Q: What is the target?

A: It is the regulatory protein RecX from Nitrospira, or possibly one domain of it.

Q: The target's sequence is MTSGRIGRSDRVVKQPLQEEGKWLQLAVGYLAVRDRTSLQVRHLLHRKGVSRTQIERVVRRLFQLGYLNDRAYAERWITGRLARRPTGRERLKAELAEKGIDPATIEDLLRNLPDEMTLARSALDVLRRTGREMTPIQTVRRLRQRGFDEETIRCMIGEDRLTHEGPGS

The starting minibinder's sequence is PPSFFGSFSREQRRETRRFLRRKRRRRRRLGEENPNEFDEEDLRELFRFLERLAEEARRRRRRR

A model of the two together, with the target as the first chain:
């Protein structure tokens, strides 16, 4: 009597390395295009339907390999962001949080930046060089839009008024 | 001071893109149905490649 054909499913039991490796390969390809945060990688994998457990395994591996480094990402981003368009510290904090940088890292990085007044002076200098002449009201609006706090804006306008007040006619 | 983070990250990405392209081309040439879906051997090669690249970058930083 000939043995019958095995009737079990053709589904192969996945090895832990093969499953993690598949998603690692996808994430590495994503990172190969440009810098990404761990949150951005988690979102990619989530959109692909990857389980939370597997997402965290992949992200952990990428951290171990040095392919993810949220602090390094934030440092590079801050440098480029401030060089293009100086912003207030609260706006910078909000933008970093949106990218998934943890609060402790954000606070540490902000501690190493110039104070709010120094950043505001830089922003004002840029606005005056690259923009049309502005009234004090327009200046306040522009600084507020860049995320500087009201105390700093008031100090900047007060200093500017003292510097630009000439003899009355 | 030198841009540690920018130089390392850019070079690492470039080498990674090159590795991935070479692997996909080879799988395509061999008639693989899904050249973007690496088998177990390719994944091991990827892991070794990533580890080697990371170690090379660490050695480069130490020479400074």
């Amino acid at each position: 009597m000939t043995s019958g054909r095995i009737g079990r499913s053709d589904r192969v039991v996945k090895q832990p390395l093969q499953e993690e490796g598949k998603w690692l390969q996808l994430a590495v390809g994503y990172l190969a295009v440009r810098d990404r945060t761990s949150l951005q990688v988690r979102h990619l994998l989530h959109r692909k339907g990857v389980s939370r457990t597997q997402i965290e395994r992949v992200v952990r591996r990428l951290f171990q390999l040095g392919y993810l480094n949220d602090r390094a990402y934030a440092e590079r981003w801050i440098t480029g962001r401030l060089a293009r368009r100086p912003t207030g510290r609260e706006r910078l904090k909000a933008e970093l949080a949106e990218k998934g940088i943890d609060p402790a890292t954000i606070e540490d990085l902000l501690r190493n930046l110039p104070d709010e007044m120094t950043l505001a002076r830089s922003a004002l200098d840029v606005l005056r060089r690259t923009g049309r002449e502005m009234t004090p009201i327009q200046t306040v609006r522009r600084l507020r839009q860049r995320g500087f706090d009201e105390e700093t804006i008031r100090c900047m306008i007060g200093e500017d008024r003292l510097t630009h007040e000439g003899p009355g006619s | 001071p030198p841009s540690f983070f920018g130089s390392f990250s850019r070079e690492q990405r470039r080498e990674t893109r090159r590795f991935l392209r070479r692997k996909r081309r080879r799988r395509r040439r061999l008639g693989e149905e899904n050249p973007n879906e690496f088998d177990e051997e390719d994944l091991r090669e990827l892991f070794r490649f990533l580890e080697r690249l990371a170690e090379e970058a660490r050695r480069r930083r130490r020479r400074r």

Where do they meet?

A: The site runs along a target helix bearing Gly21, Leu24, Gln25, Val28 and Ala32, and takes in nearby Leu65, Tyr67 and Arg76. The binder covers it with two helices and two loops. All structures and binding outcomes here are computed by a model, not measured.

Q: With glycine in place of the binder's Ser7, is binding tighter or looser than in the starting design?

A: Tighter, the prediction says. Ser7, in the opening loop, has no lasting contact, while glycine brushes the target's Gly66, Tyr67 and Asn69. The binder's Gly6 gains a backbone hydrogen bond to the target's Arg76, and its Phe8 settles against Leu31 and Ala32, although its Thr16 loses a hydrogen bond to Tyr67. Glycine's flexibility probably lets the loop lie closer. This mutant becomes the reference, the best design so far, on which further mutations are made.

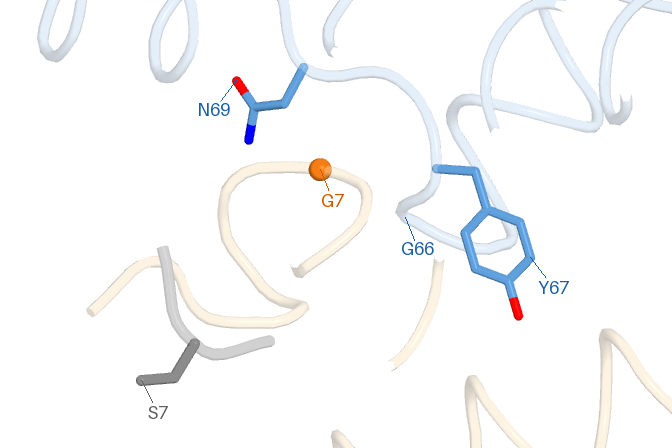
Glycine in place of Ser7 near the target's Gly66, Tyr67 and Asn69, with the old side chain gray, the new residue orange and target residues blue. Throughout, dashed lines are the polar contacts of just the one model drawn; the text follows the consensus of the predictions, so the two can differ.

Q: True or false: asparagine in place of Leu50 changes binding very little.

A: False; predicted binding deteriorates sharply. Leu50, in the binder's second helix, rests on the target's Val28 and Tyr67, and its backbone hydrogen-bonds to Tyr67. With asparagine, the model cannot place the binder reliably. A polar amide is presumably a poor match for this greasy patch, and leucine stays.

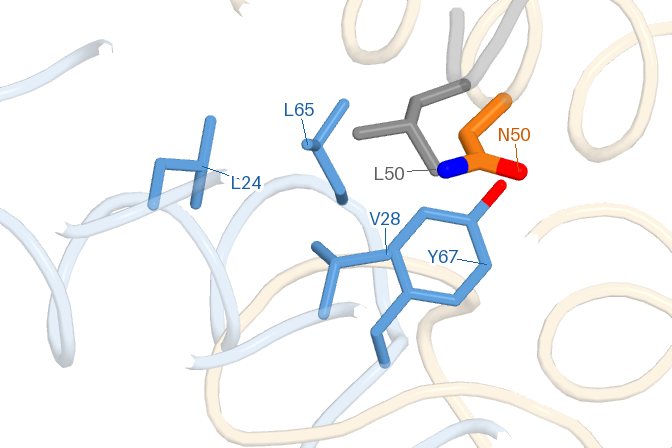
Asparagine in place of Leu50, overlaid on the reference complex by the target's Leu24, Val28, Leu65 and Tyr67.

Q: Assume valine in place of Leu43 and glutamate in place of Leu53. Is binding predicted to drop?

A: Yes, it is predicted to drop. Leu43 spans the target's Gly21, Lys22 and Gln25, but the shorter valine reaches only Gly21. Position 53 grazes the target's Tyr67 either way. The binder's Leu46 and Leu50 gain contact with the target's Leu24 and Leu65, respectively, yet that does not compensate. Lost reach or the new charge could be responsible, and neither mutation is kept.

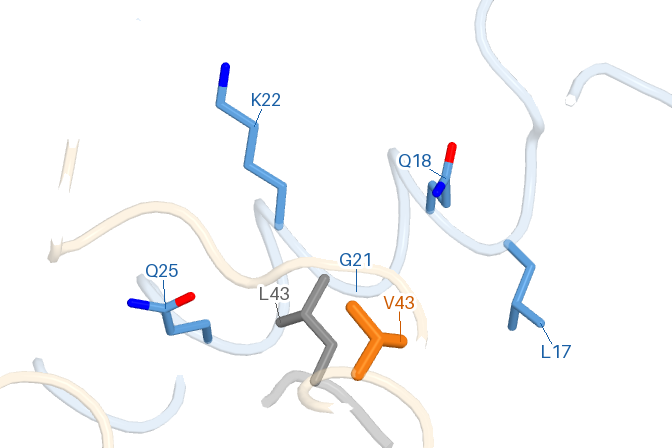
Valine in place of Leu43, with the target's Gly21, Lys22 and Gln25.

Q: Should I expect methionine in place of Phe8, with tryptophan in place of Arg58, to boost binding?

A: Yes, a boost is predicted. Phe8 lies against the target's Leu31, Ala32 and Tyr67. Methionine gives up Ala32, keeps the others and adds a backbone-to-backbone hydrogen bond with Tyr67, while the binder's Leu43 slips off the target's Gln25. Position 58, in the second helix, makes no persistent contact before or after. A flexible side chain may let the loop backbone approach Tyr67, but the two mutations' effects cannot be separated. Both enter the new reference.

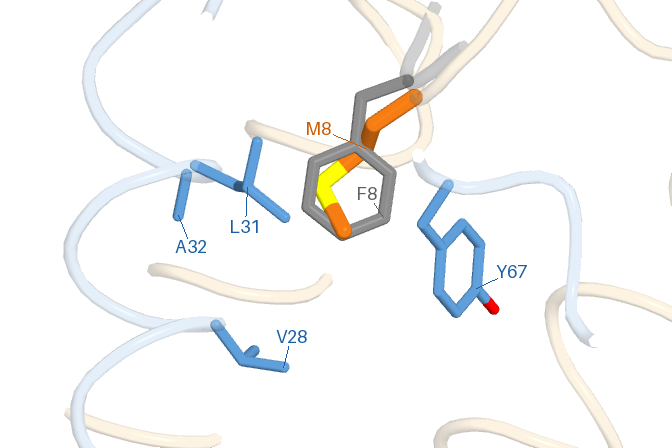
Methionine in place of Phe8, with the target's Val28, Leu31, Ala32 and Tyr67.

Q: With methionine in place of Thr16, how well does the binder bind?

A: Probably less well than the reference. Thr16, in the first helix, sits against the target's Ala32, and methionine extends to Val28 too. The binder's Arg13 even gains a hydrogen bond to the target's Leu31 backbone, contact with Val33 and a salt bridge with Asp35. These gains do not explain the decline, and threonine stays.

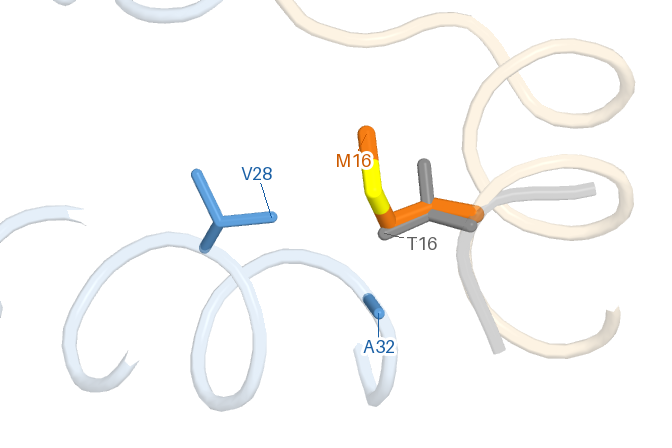
Methionine in place of Thr16, with the target's Val28 and Ala32.

Q: Does aspartate in place of Arg13 make binding tighter or looser?

A: Much looser, by prediction. Arg13 stretches from the first helix across the target's Leu31, Ala32 and Arg34, and the mutant has no dependable modelled position. Aspartate is probably too short to cover that surface, and it brings negative charge near the target's Asp35. Arginine is retained.

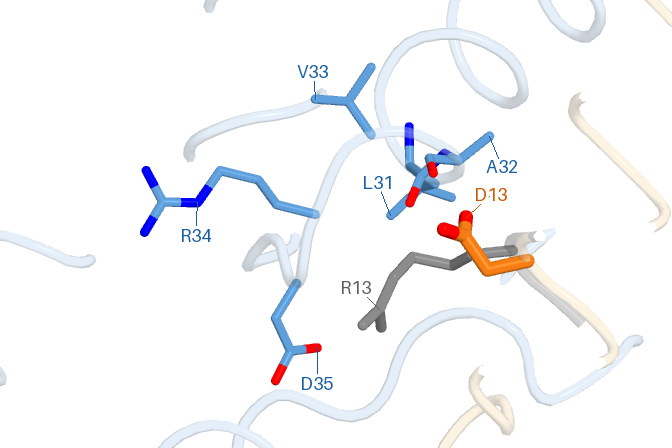
Aspartate in place of Arg13, overlaid on the reference complex by the target's Leu31 through Asp35.

Q: True or false: glutamate in place of Pro2 changes binding very little.

A: True, as modelled. Pro2 leans on the target's Gln64 and Leu65, whereas glutamate finds no regular partner. This contact at the tip of the chain seems dispensable. With nothing gained, the reference stands.

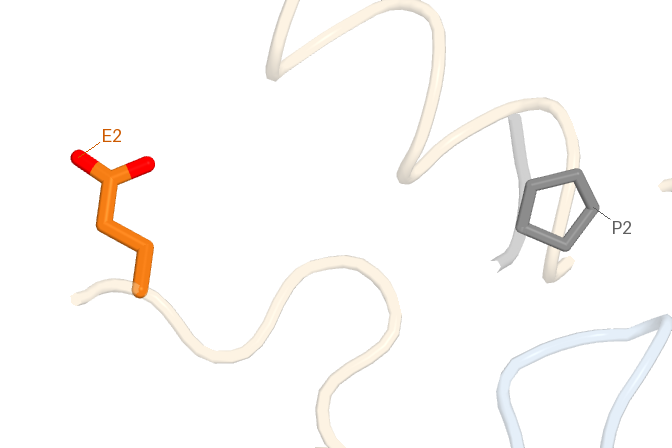
Glutamate in place of Pro2, with no target residue near enough to draw.

Q: Assume proline in place of Gly6 and valine in place of Thr16. Is binding predicted to drop?

A: No, it is predicted to stay level. Proline preserves the backbone hydrogen bond from position 6 to the target's Arg76. Valine, close to threonine in shape, keeps the target's Ala32 and adds Val28. Both seem tolerated, though opposing effects could cancel, and neither is adopted.

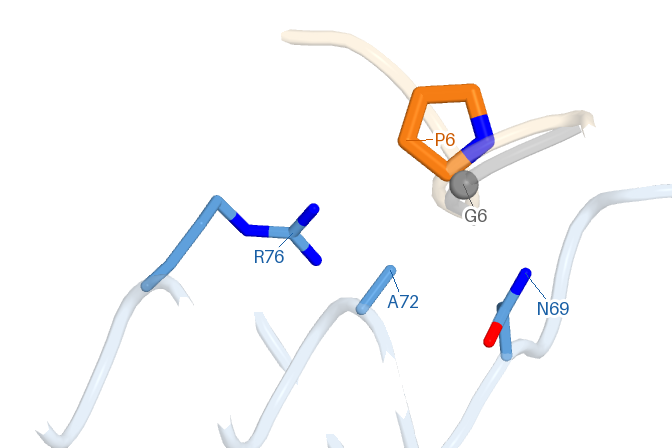
Proline in place of Gly6, with the target's Asn69, Ala72 and Arg76.

Q: Should I expect tyrosine in place of Met8 to boost binding?

A: No, expect a steep decline. Tyrosine still meets the target's Leu31 and Tyr67, but the backbone hydrogen bond with Tyr67 disappears. So do the backbone bonds from the binder's Phe5 to Asn69 and from its Ala54 to Tyr67, along with its Leu50's contact with Leu24. A rigid ring tipped with a hydroxyl may be too much for this spot, unsettling both loop and helix. Methionine remains.

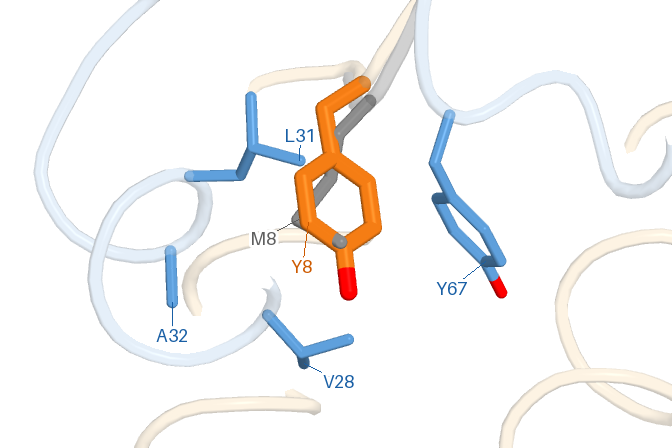
Tyrosine in place of Met8, with the target's Val28, Leu31, Ala32 and Tyr67.

Q: With arginine in place of Phe5, how well does the binder bind?

A: Probably about as well as before. Position 5 hydrogen-bonds to the target's Asn69 through its backbone, which arginine does equally, while also touching Gly66. The side chain appears to matter little here, and the reference is unchanged.

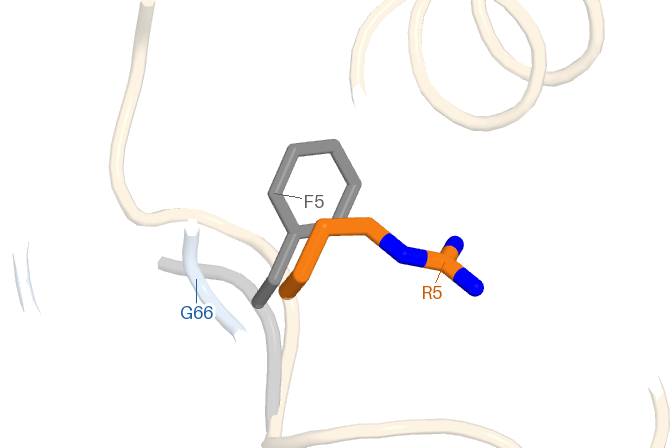
Arginine in place of Phe5, with the target's Gly66.

Q: Is binding tighter or looser with valine in place of Arg17 and methionine in place of Leu50?

A: Far looser, in the prediction. Arg17, in the first helix, lies against the target's Ala32 and hydrogen-bonds to its backbone; valine cannot make that bond and only skims the residue. Methionine keeps the target's Val28 and Tyr67 but trades Leu24 for Leu65. The backbone bonds to Tyr67 from binder positions 8, 50 and 54 vanish, and the binder's Arg13 leaves Leu31. Either mutation could be the cause, and both are discarded.

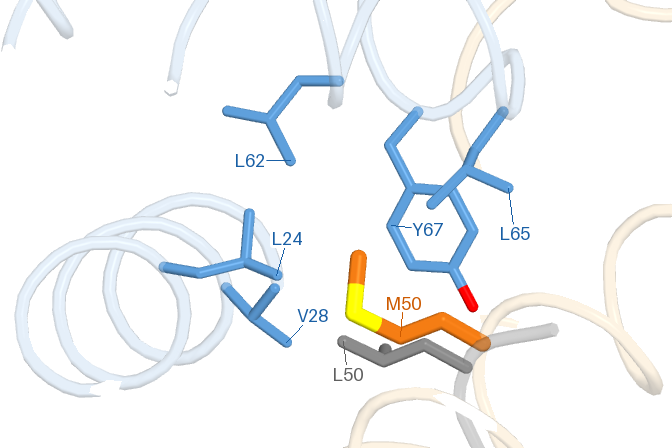
Methionine in place of Leu50, with the target's Leu24, Val28, Leu65 and Tyr67.

Q: True or false: glutamine in place of Phe38 changes binding very little.

A: False; computed binding deteriorates. Phe38, in the loop between the helices, covers the target's Gln25, and glutamine has no lasting hold there. The binder's Asn36 also loses its backbone hydrogen bond to Gln25, though its Lys23 forms a new bond to that residue. The ring, which is retained, probably helps seat this loop.

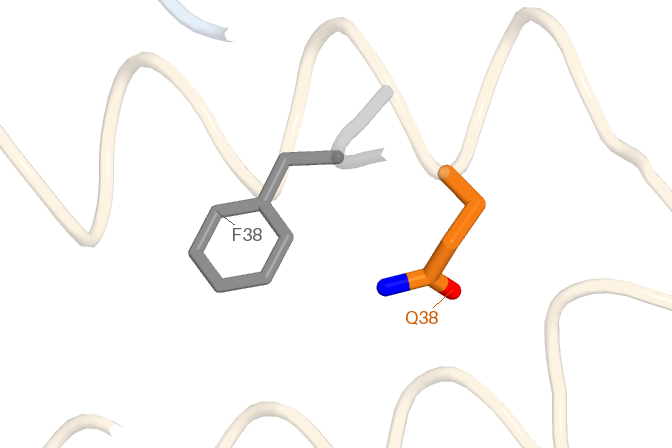
Glutamine in place of Phe38, with no target residue close enough to show.

Q: Assume glutamate in place of Phe38. Is binding predicted to drop?

A: Yes, a drop is predicted. The ring's contact with the target's Gln25 goes again, as does the bond from the binder's Asn36. The binder's Leu20 and Lys23 engage Gln25 instead, without making up the loss. Since neutral and charged replacements fare alike, the missing ring is a likelier cause than charge. Phe38 stays.

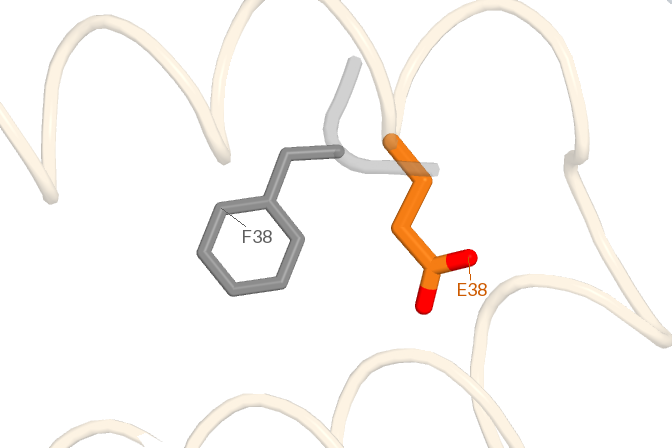
Glutamate in place of Phe38, with no target residue within drawing range.

Q: Should I expect isoleucine in place of Leu43 to boost binding?

A: No, expect essentially no change. Isoleucine keeps the target's Gly21 and exchanges Lys22 for Gln18. The binder's Glu40 also reaches Gln18, and its Thr16 reaches Val28. A hydrophobic side chain of the same size seems to serve equally well, so the reference holds.

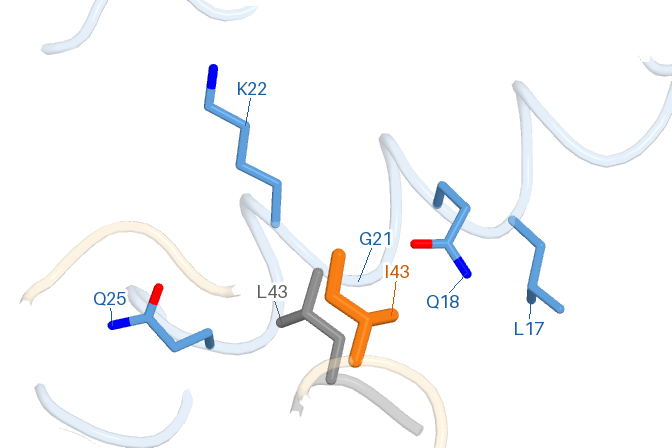
Isoleucine in place of Leu43, with the target's Gln18, Gly21, Lys22 and Gln25.

Q: With valine in place of Leu50, how well does the binder bind?

A: Probably far less well. Valine touches the target's Leu65 and Tyr67 but loses Leu24 and Val28, and binder positions 8, 50 and 54 lose their backbone bonds to Tyr67. Being hydrophobic is apparently not enough without leucine's reach, and the mutation is rejected.

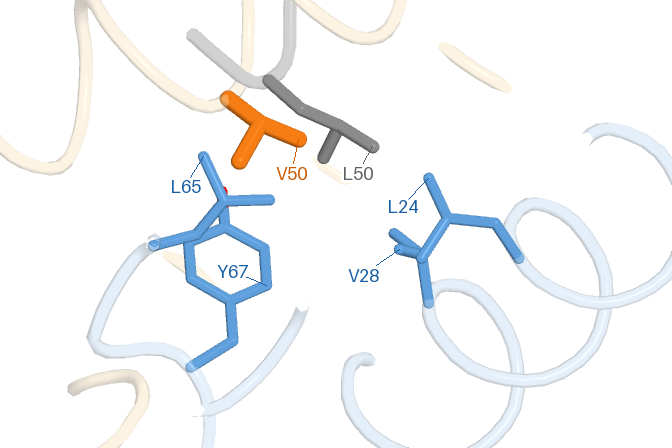
Valine in place of Leu50, with the target's Leu24, Val28, Leu65 and Tyr67.

Q: Is binding tighter or looser with phenylalanine in place of both Leu50 and Leu53?

A: It is predicted to be much looser. In the reference, Leu50 nestles among the target's Leu24, Val28 and Tyr67, and Leu53 just grazes Tyr67. The mutant yields no trustworthy arrangement of the complex. The rings may crowd this area, though the pair cannot show how much each contributes. Neither is kept.

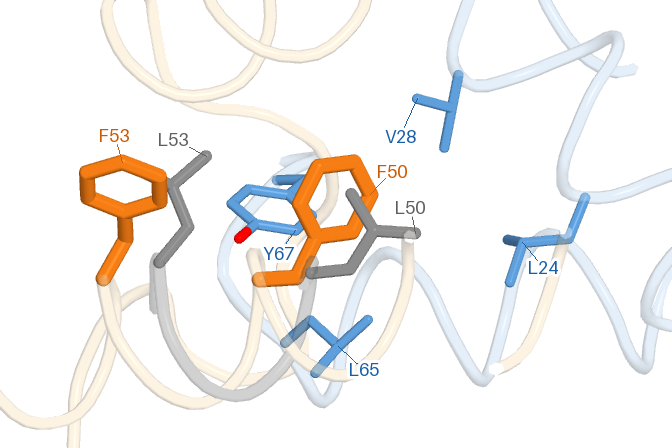
Phenylalanine in place of Leu50 and Leu53, overlaid on the reference complex by the target's Leu24, Val28, Leu65 and Tyr67.

Q: True or false: serine in place of Pro2, with glycine in place of Leu50, changes binding very little.

A: False; modelled binding deteriorates greatly. Serine lets go of the target's Gln64 and Leu65, and glycine makes only glancing contact with Leu65 and Tyr67. The binder shifts: its Leu46 moves onto the target's Val28, its Met8 loses the backbone bond with Tyr67, and its Arg13 and Ala54 leave Leu31 and Leu65, respectively. Because position 2 tolerates glutamate, the gap at 50 is the likelier cause. The reference stands.

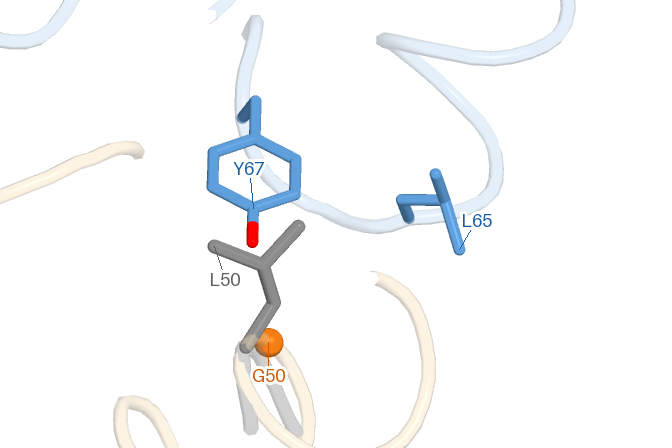
Glycine in place of Leu50, with the target's Leu65 and Tyr67.

Q: Assume phenylalanine in place of Leu53 alone. Is binding predicted to drop?

A: Yes, it is predicted to drop a long way. Like leucine, the ring only skims the target's Tyr67, but its neighbors suffer. The binder's Leu50 loses the target's Leu24, and its Ala54 loses both Leu65 and the backbone bond to Tyr67. Extra bulk may keep the helix from seating. Leucine stays, and the earlier double phenylalanine result cannot be blamed on position 50 alone.

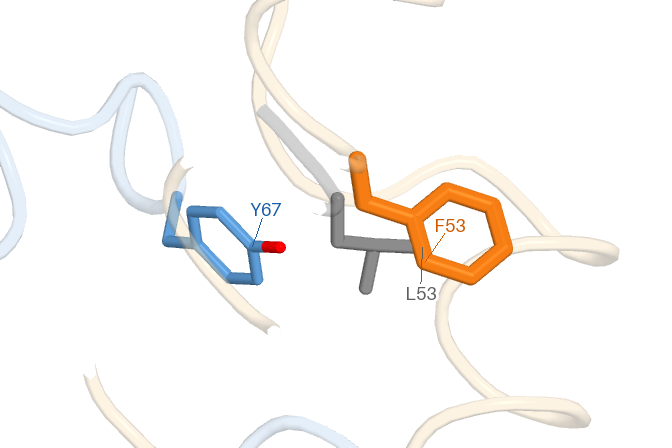
Phenylalanine in place of Leu53, with the target's Tyr67.

Q: Should I expect histidine in place of Phe47, with glutamine in place of Leu50, to boost binding?

A: No, expect a large decline. Phe47 covers the target's Gly21 and Leu24, next to Leu50's patch, and with both replaced the model finds no convincing fit. More polar side chains probably suit this nonpolar surface poorly, although histidine's own share is unknown. Neither is carried forward.

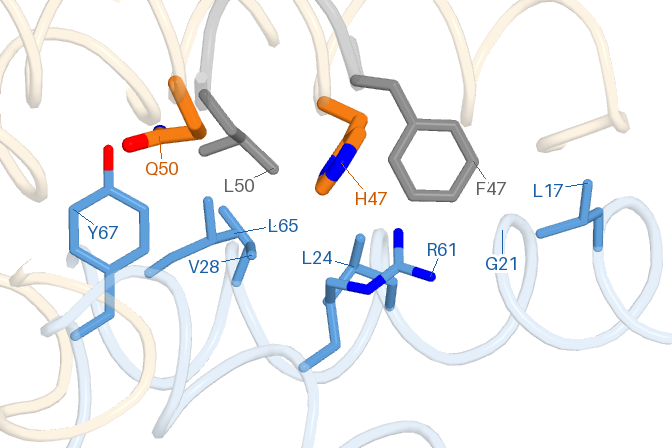
Histidine in place of Phe47 and glutamine in place of Leu50, overlaid on the reference complex by the target's Gly21, Leu24, Val28 and Tyr67.

Q: Which design comes out best overall?

A: The one with glycine in place of Ser7, methionine in place of Phe8 and tryptophan in place of Arg58. It is predicted to bind far better than the start, with a confidently modelled interface.

Its sequence is PPSFFGGMSREQRRETRRFLRRKRRRRRRLGEENPNEFDEEDLRELFRFLERLAEEAWRRRRRR

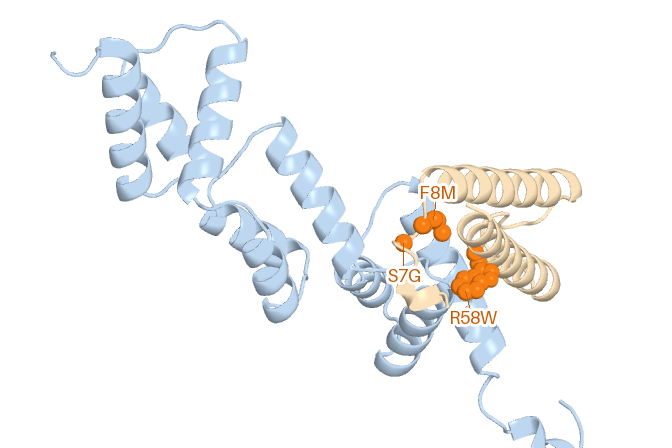
The final complex, with the target pale blue, the binder pale orange and the side chains that differ from the start as orange spheres.

Q: What does this target want from a binder?

A: The predictions favor leucine at binder position 50, fitted among the target's Leu24, Val28 and Tyr67, with Phe47 alongside and leucine or isoleucine at 43. They favor glycine at 7 and methionine at 8, which bring the loop against the backbone of the target's Gly66 and Tyr67. Tyr67 also hydrogen-bonds to the binder's backbone at 50 and 54, and several of the steepest declines come with broken bonds to it. Long arginines at 13 and 17 suit the surface around the target's Ala32, though Arg17, like Phe47, is only changed in a pair. Phenylalanine at 38 suits the target's Gln25.

Binder positions 2 and 5 look permissive. The predictions argue against replacing Leu50, since every mutant that does so fares far worse. They also disfavor tyrosine at 8, aspartate at 13, methionine at 16, polar side chains at 38 and phenylalanine at 53.